The target is the hydrogenase maturation factor HypA from Bacteroidota.

Target sequence: MHELSIALGIVKIAEDETAKAKATSVTKIELEIGVLSGIELDSLNFIWESAIKDTVLEFAEKEIVVIKGKGKCVDCDTEFEMENLFDPCPYCQSYFKAILQGKELRVKALEVI

Starting nanobody, numbered sequentially along the chain: QVQLVESGGALVQPGGSLRLSCAASGFTVRDYVMRWYRQAPGKEREWVAGISAGLDVTKYEDSVKGRFTISRDDARNTVYLQMNSLKPEDTAVYYCAKMELIGLRLKPAYWGQGTQVTVSS

Structure prediction before any mutation:
């Protein structure tokens, strides 16, 4: 499962950072996840509890900031909100665009004790 | 020297309530994840409830959610398990455990002697 692999990667990051800090648990984890990342948030939330059990994240508060997709049309220079990677420019119907944001998947912050 | 002493186990009727205590010495309970486990005759010891280090975040095994509550009294250095709506399936020896991060996983490092809870009509 794609979301399970993502959760296990997040656990690995948390384990490494907690060990560097010589701490024993994470109290809060903040994630940034873009709408264009391909991550299904309901699926991630569903498997999260099983992924974190017996880990440094077991009792952590999880906050997810969802980052809206944003593109810039190469042909007309218009910035527009994107829901899908393949959305054309809504103004000129060009498929040529730069993705300005929305592909994020990162651990923004960890609080440890 | 780390020591955990469980108490409060008794014989009760179904639907009854008990509060178990785990008095700790040799360490500060608030600094560690603490868990209750239970072991029915002929069965393996199983996880029941846990409470976070530093914060009062609690987690429960599905079969006890809504019936059991783990809590901590920092002044008495004691962990509690309030058990309500007890069922015959809850019959077991209950153990308190001090959890430690061993390698990359939380594992029970120290156990108490256990306290017997028996639920029968």
């Amino acid at each position: 499962m794609h979301e399970l692999s993502i959760a296990l990667g997040i656990v690995k990051i948390a384990e490494d950072e907690t060990a560097k800090a010589k701490a024993t648990s994470v109290t809060k984890i903040e994630l940034e996840i873009g709408v264009l990342s391909g991550i299904e948030l309901d699926s991630l939330n569903f498997i999260w509890e099983s992924a974190i059990k017996d880990t440094v994240l077991e009792f952590a508060e999880k906050e997810i900031v969802v980052i809206k997709g944003k593109g810039k049309c190469v042909d007309c220079d218009t910035e527009f909100e994107m829901e899908n990677l393949f959305d054309p420019c809504p103004y000129c119907q060009s498929y040529f665009k730069a993705i300005l944001q929305g592909k994020e998947l990162r651990v923004k912050a960890l609080e440890v004790i | 020297q780390v020591q955990l002493v469980e108490s409060g186990g008794a014989l009760v009727q179904p639907g009854g309530s008990l509060r178990l205590s785990c008095a700790a010495s040799g360490f500060t309970v608030r600094d560690y994840v603490m868990r209750w486990y239970r072991q029915a005759p002929g069965k393996e010891r199983e996880w029941v409830a846990g409470i976070s280090a530093g914060l009062d975040v609690t987690k429960y095994e599905d079969s006890v959610k809504g019936r059991f509550t783990i809590s901590r009294d920092d002044a008495r250095n004691t962990v509690y398990l309030q058990m309500n709506s007890l069922k015959p399936e809850d019959t077991a020896v209950y153990y308190c455990a001090k959890m430690e991060l061993i390698g990359l996983r939380l594992k029970p490092a120290y156990w108490g002697q256990g306290t017997q809870v028996t639920v029968s009509s």

All structures and binding outcomes described here are computed, and none has been measured.

The first mutant combines V33W, G50Y, S52Y and G54L. Binder Val33 in CDR1 and Ser52 in CDR2 rest on target Phe59, while Gly50 and Gly54 graze target Phe59 and Ile113, respectively. Taken together, these changes are predicted to worsen binding greatly. No reliable bound structure emerges, perhaps because the larger side chains crowd the surface around Phe59. The starting design remains the incumbent, the best so far.

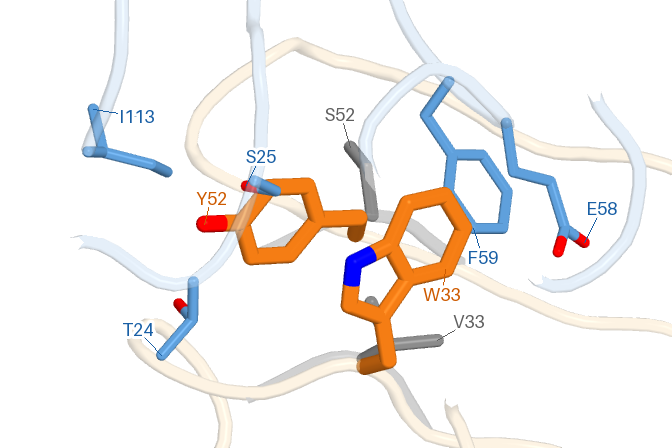
V33W and S52Y are laid onto the incumbent's pose, with old side chains in gray, new ones in orange, and target residues including Phe59 and Ile113 in blue. In every panel, a dashed line is a polar contact in that particular model; a bond that most other predictions lack is treated as absent in the text.

The next mutant carries G54I, L55V, E100D and L104G. Binder Gly54 grazes target Ile113, Leu55 lies against target Thr27, Glu100 has no steady partner, and Leu104 meets target Glu15. The prediction flags this set as probably far looser than the incumbent. Without a dependable pose, the loss cannot be traced to any one change.

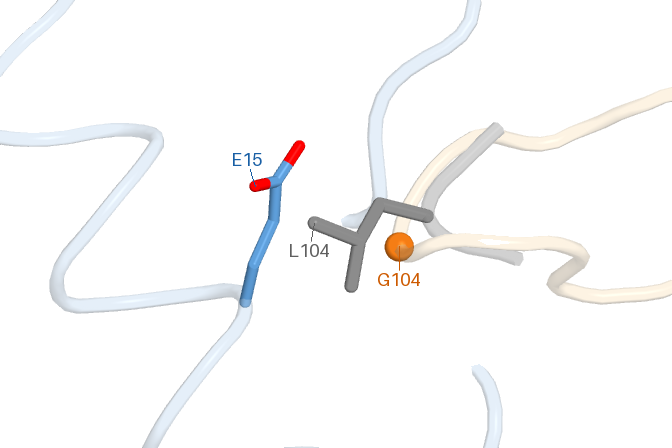
L104G is shown beside target Glu15.

R35K, G50K, L55I and R105H come together. Binder Arg35 forms salt bridges with target Asp54 and Glu58, and Arg105 with target Glu15. Gly50 and Leu55 lie by target Phe59 and Thr27. These changes within the binding region strongly disfavor predicted binding. The new contacts are uncertain, but lysine and histidine may be poor substitutes for arginine's broad, charged hydrogen-bonding group.

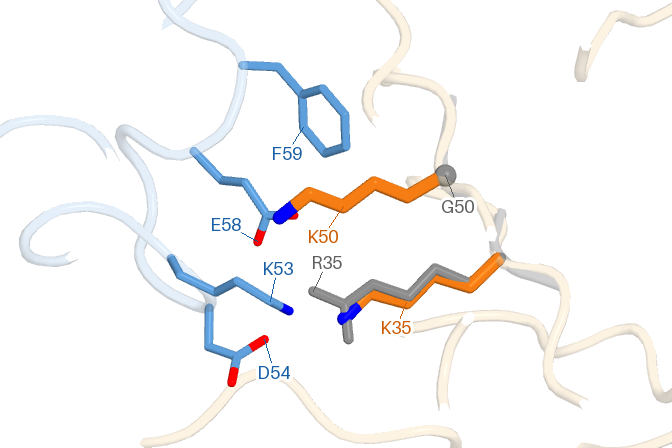
R35K and G50K are laid onto the incumbent's pose near target Lys53, Asp54, Glu58 and Phe59.

R35H, L104K, R105Y and L106N replace the same salt-bridging arginines and two CDR3 leucines. Leu104 touches target Glu15, and Leu106 holds target Asp54 through packing and a backbone hydrogen bond. So, this mutant versus the incumbent: the mutant is predicted to bind far more weakly. It finds no convincing pose, plausibly because charge pairing and packing are disturbed at once.

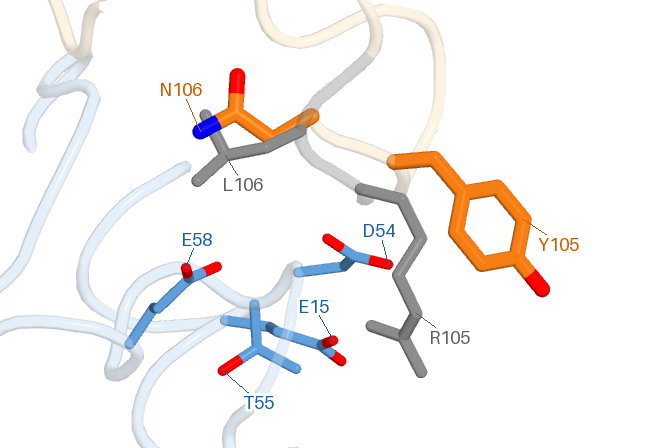
R105Y and L106N are laid onto the incumbent's pose near target Glu15, Asp54 and Thr55.

Another mutant combines R35L, K59E, L101V and L106F. Binder Arg35 and Leu106 both engage target Asp54, Lys59 pairs with target Glu49, and Leu101 covers target Thr24 and Val56. When this combination is evaluated, the result is a much looser predicted binder with no settled pose. Placing glutamate near Glu49 could cause repulsion, though that effect is not isolated.

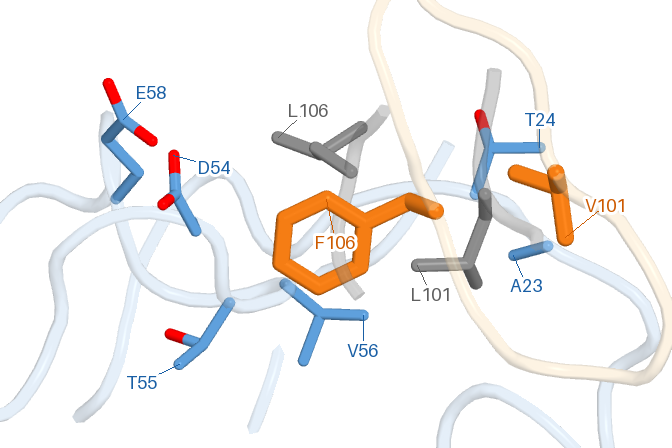
L106F and L101V are laid onto the incumbent's pose near target Thr24, Asp54 and Val56.

R35P alone replaces the arginine that bridges target Asp54 and Glu58, close to the like charge of target Lys53. Here the verdict is that the mutant is expected to bind far worse. No pose is trustworthy. Proline removes the charge and can also distort a strand, so either effect could be responsible.

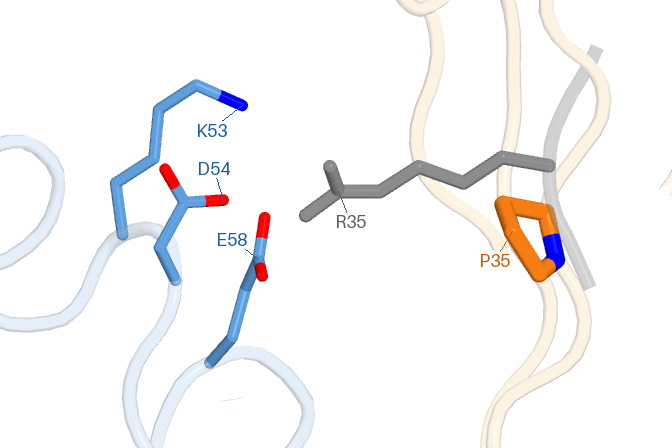
R35P is shown with target Lys53, Asp54 and Glu58.

S52Q, V57T, L104G and L106Y span CDR2 and CDR3. Binder Ser52 and Val57 rest on target Phe59, Leu104 on target Glu15, and Leu106 on target Asp54. Considered as a set, these changes improve predicted binding, and all enter the incumbent. Gln52 keeps the Phe59 contact and adds hydrogen bonds to target Ser25 and the Val26 backbone. Tyr106 retains the backbone bond to target Asp54, spreads over target Thr55 and Val56, and hydrogen-bonds to the backbone of target Thr24. Thr57 still meets Phe59, while Gly104 only skims the surface. The longer polar reach of Gln52 and Tyr106 plausibly helps, but the gain belongs to the set.

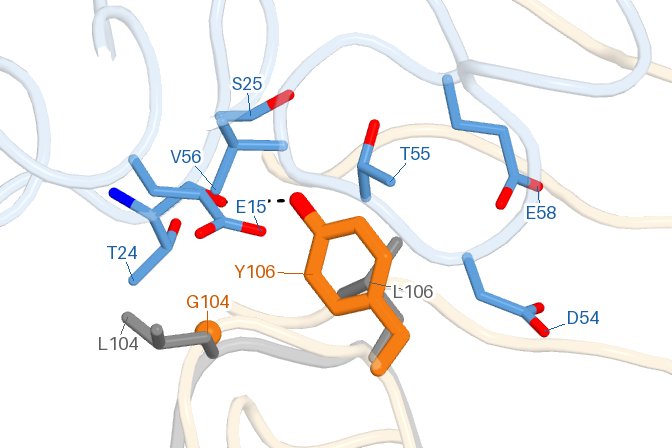
L106Y and L104G are shown with target Glu15, Thr24, Asp54, Thr55 and Val56.

G50V, Q52N, L55M and Y106N alter both new hydrogen-bonding residues, along with Gly50 near target Phe59 and Leu55 on target Thr27. The mutant is flagged as probably far looser than the incumbent in the prediction. Its placement is uncertain, but asparagine may be too short to reach target residues 24 to 26 from either position.

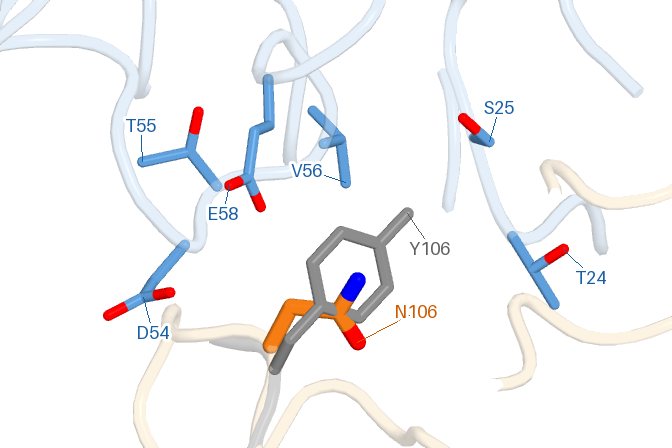
Y106N is shown with target Thr24, Asp54, Thr55 and Val56.

L101S changes only the CDR3 leucine lying against target Thr24 and Val56. This change within the binding region strongly disfavors modelled binding. No reliable complex results, which suggests that small, polar serine cannot replace the leucine's hydrophobic packing.

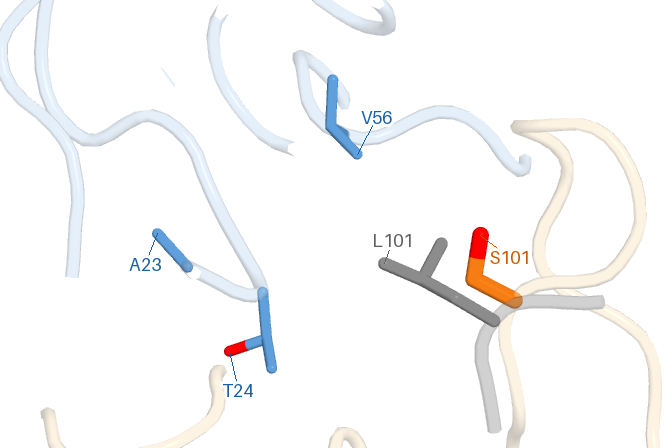
L101S is shown with target Ala23, Thr24 and Val56.

Q52R replaces the glutamine that hydrogen-bonds to target Ser25 and Val26 and rests on target Phe59. Set against the incumbent, the mutant is predicted to bind much more weakly. Its contacts are unresolved, but the longer, charged arginine probably fits this site poorly.

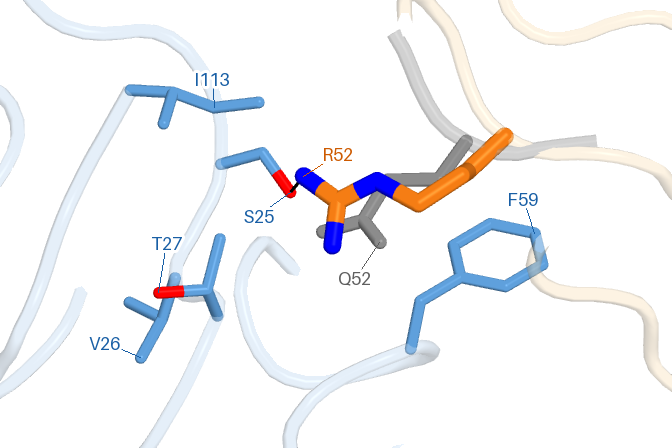
Q52R is shown with target Ser25, Val26 and Phe59.

I51F and G104D alter residues with only glancing contacts, Ile51 with target Phe59 and Gly104 with target Glu15, Asp54 and Thr55. Evaluating this pair gives a far looser predicted binder, with no clear pose. Aspartate could be repelled by the nearby target acids, or phenylalanine could disturb the packing beneath CDR2.

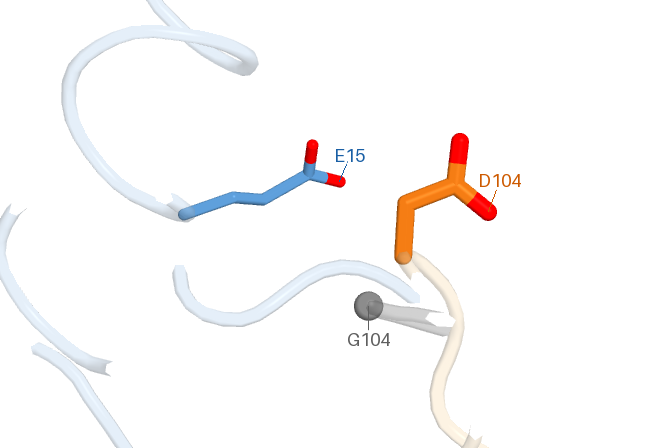
G104D is shown beside target Glu15.

R105K and Y106D change neighbors that both lie on target Asp54 and Thr55, with Arg105 also bridging to target Glu15. The upshot is that this mutant is expected to bind much worse. No dependable structure shows why, but Asp106 gives up the aromatic ring and would put a negative charge beside target Asp54.

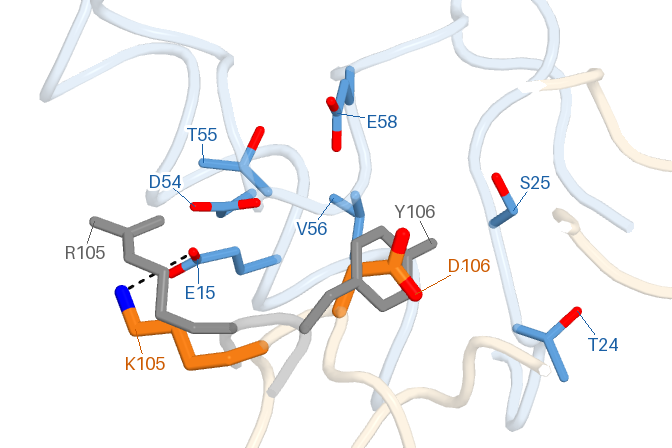
Y106D and R105K are shown with target Glu15, Thr24, Asp54 and Thr55.

R35M, I51V, K59D and L101Q are tried together. Binder Arg35 and Lys59 form salt bridges to target acids, Ile51 brushes target Phe59, and Leu101 covers target Thr24 and Val56. Considered jointly, the changes greatly worsen computed binding and leave no credible pose. Lost charge pairing and lost hydrophobic packing are both plausible causes.

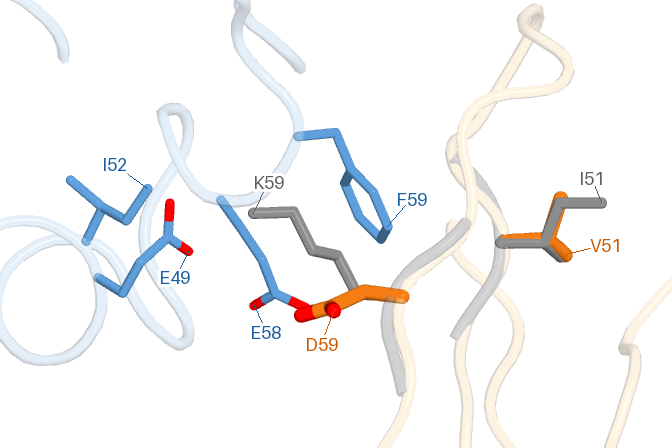
K59D and I51V are laid onto the incumbent's pose near target Glu49, Glu58 and Phe59.

G54Y and D56S sit in CDR2, where binder Gly54 hardly reaches target Ile113 and Asp56 has no steady partner. The prediction flags the pair as probably tighter than the incumbent, and both are carried forward. Tyr54 now lies against Ile113, while Ser56 still makes no lasting contact. The added packing is a likely reason, although removing the aspartate's charge may also matter.

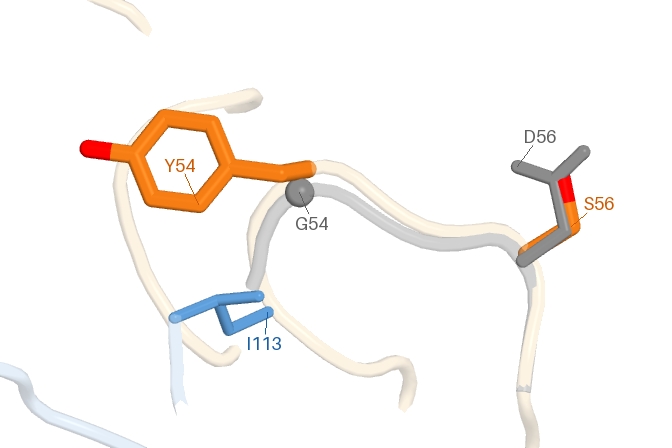
G54Y and D56S are shown with target Ile113.

Q52T replaces Gln52, which in this incumbent hydrogen-bonds to target Ser25 and rests on target Phe59. This change at the binding site strongly disfavors predicted binding. The pose is unresolved. Threonine probably lacks the reach, and its branching near the backbone may strain the loop.

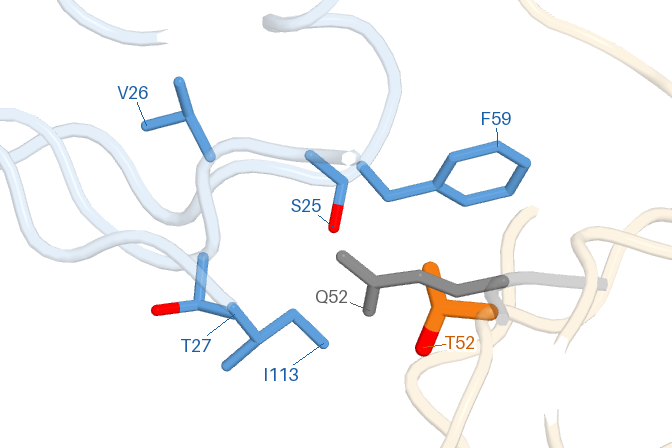
Q52T is shown with target Ser25, Val26 and Phe59.

Q52S returns the same glutamine, with its contacts to target Ser25 and Phe59, to the starting serine. So, mutant versus incumbent: the mutant is predicted to bind more weakly, though the loss is smaller than with threonine. Ser52 still touches Phe59 but lacks the hydrogen bond, and binder Tyr106 loses its packing on target Val56. This reversion supports a contribution from Gln52 itself, probably through its reach to Ser25.

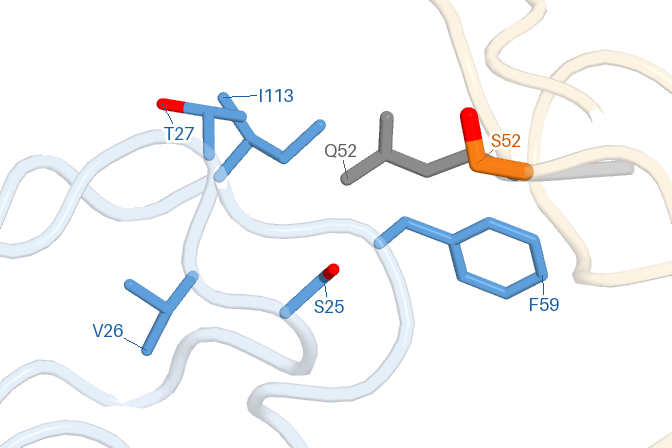
Q52S is shown with target Ser25, Val26 and Phe59.

A53P changes a CDR2 alanine that only brushes target Ile113. Evaluated alone, it yields a tighter predicted binder and joins the incumbent. Pro53 merely skims target Thr24, Ser25 and Ile113, but neighboring Gln52 regains its hydrogen bond to the backbone of target Val26. Proline may therefore act by holding the loop in a suitable shape.

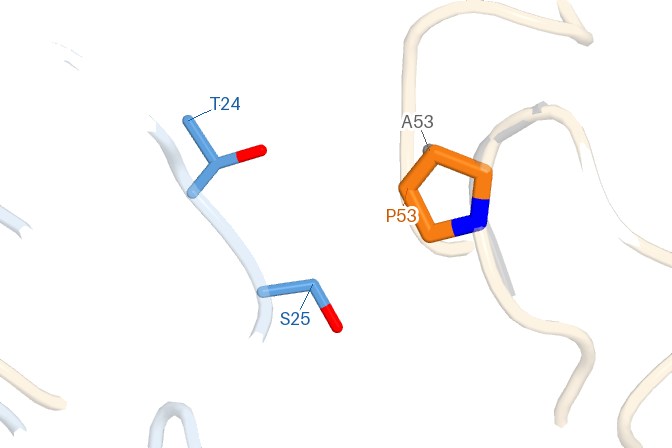
A53P is shown with target Thr24 and Ser25.

Q52A, P53A, T57V and Y106L are combined. Binder Gln52 and Tyr106 hydrogen-bond to target residues 24 to 26, Pro53 skims that strand, and Thr57 rests on target Phe59. The verdict on this mutant is that it is expected to bind far worse. No reliable pose remains, plausibly because the side-chain bonds to that strand and the proline's restraint disappear together.

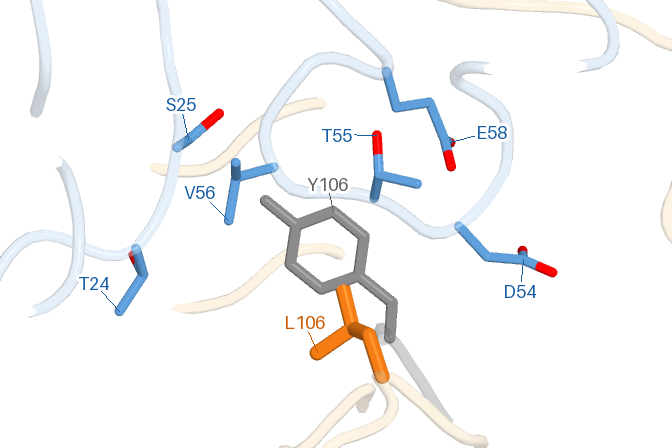
Y106L is laid onto the incumbent's pose near target Thr24, Asp54, Thr55 and Val56.

The best design overall carries S52Q, A53P, G54Y, D56S, V57T, L104G and L106Y. It is predicted to bind far better than the start, with moderate confidence in the modelled interface.

Final sequence: QVQLVESGGALVQPGGSLRLSCAASGFTVRDYVMRWYRQAPGKEREWVAGIQPYLSTTKYEDSVKGRFTISRDDARNTVYLQMNSLKPEDTAVYYCAKMELIGGRYKPAYWGQGTQVTVSS

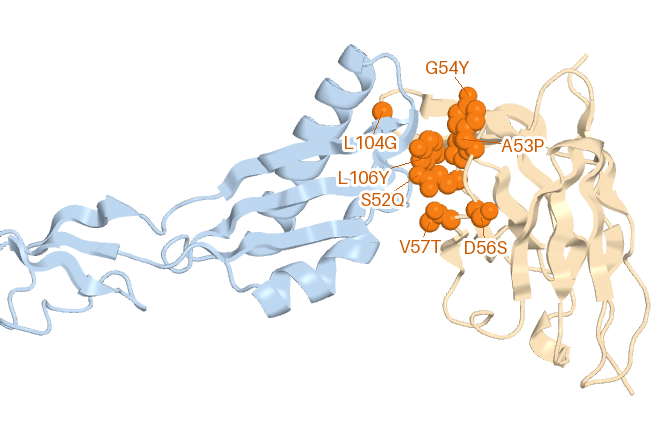
The whole final complex shows the target in pale blue and the binder in pale orange, with side chains that differ from the start as orange spheres.

The predictions favor a binder that hydrogen-bonds to the target strand at Thr24 to Val26, using glutamine at position 52 and tyrosine at 106, which also covers target Asp54 to Val56. They favor proline at 53 and hydrophobic leucine at 101. Single changes support the choices at 35, 52, 53 and 101, whereas the evidence for Tyr54 and Tyr106 comes from combinations.

Around these, the favored design sets positive charges against acids, with Arg35 facing target Asp54 and Glu58, and Lys59 facing target Glu49. Binder Val33, Gln52, Thr57 and Lys59 surround target Phe59, binder Tyr54 and Leu55 cover target Ile113, and framework Trp47 rests on target Lys53. Binder Arg105 lies on target Asp54 and Thr55, its earlier salt bridge no longer present.

The predictions disfavor arginine, threonine and, less severely, serine at binder position 52, as well as serine at 101 and proline at 35. On the weaker evidence of combined changes, they also argue against acidic residues at 59, 104 or 106 and against enlarging Gly50.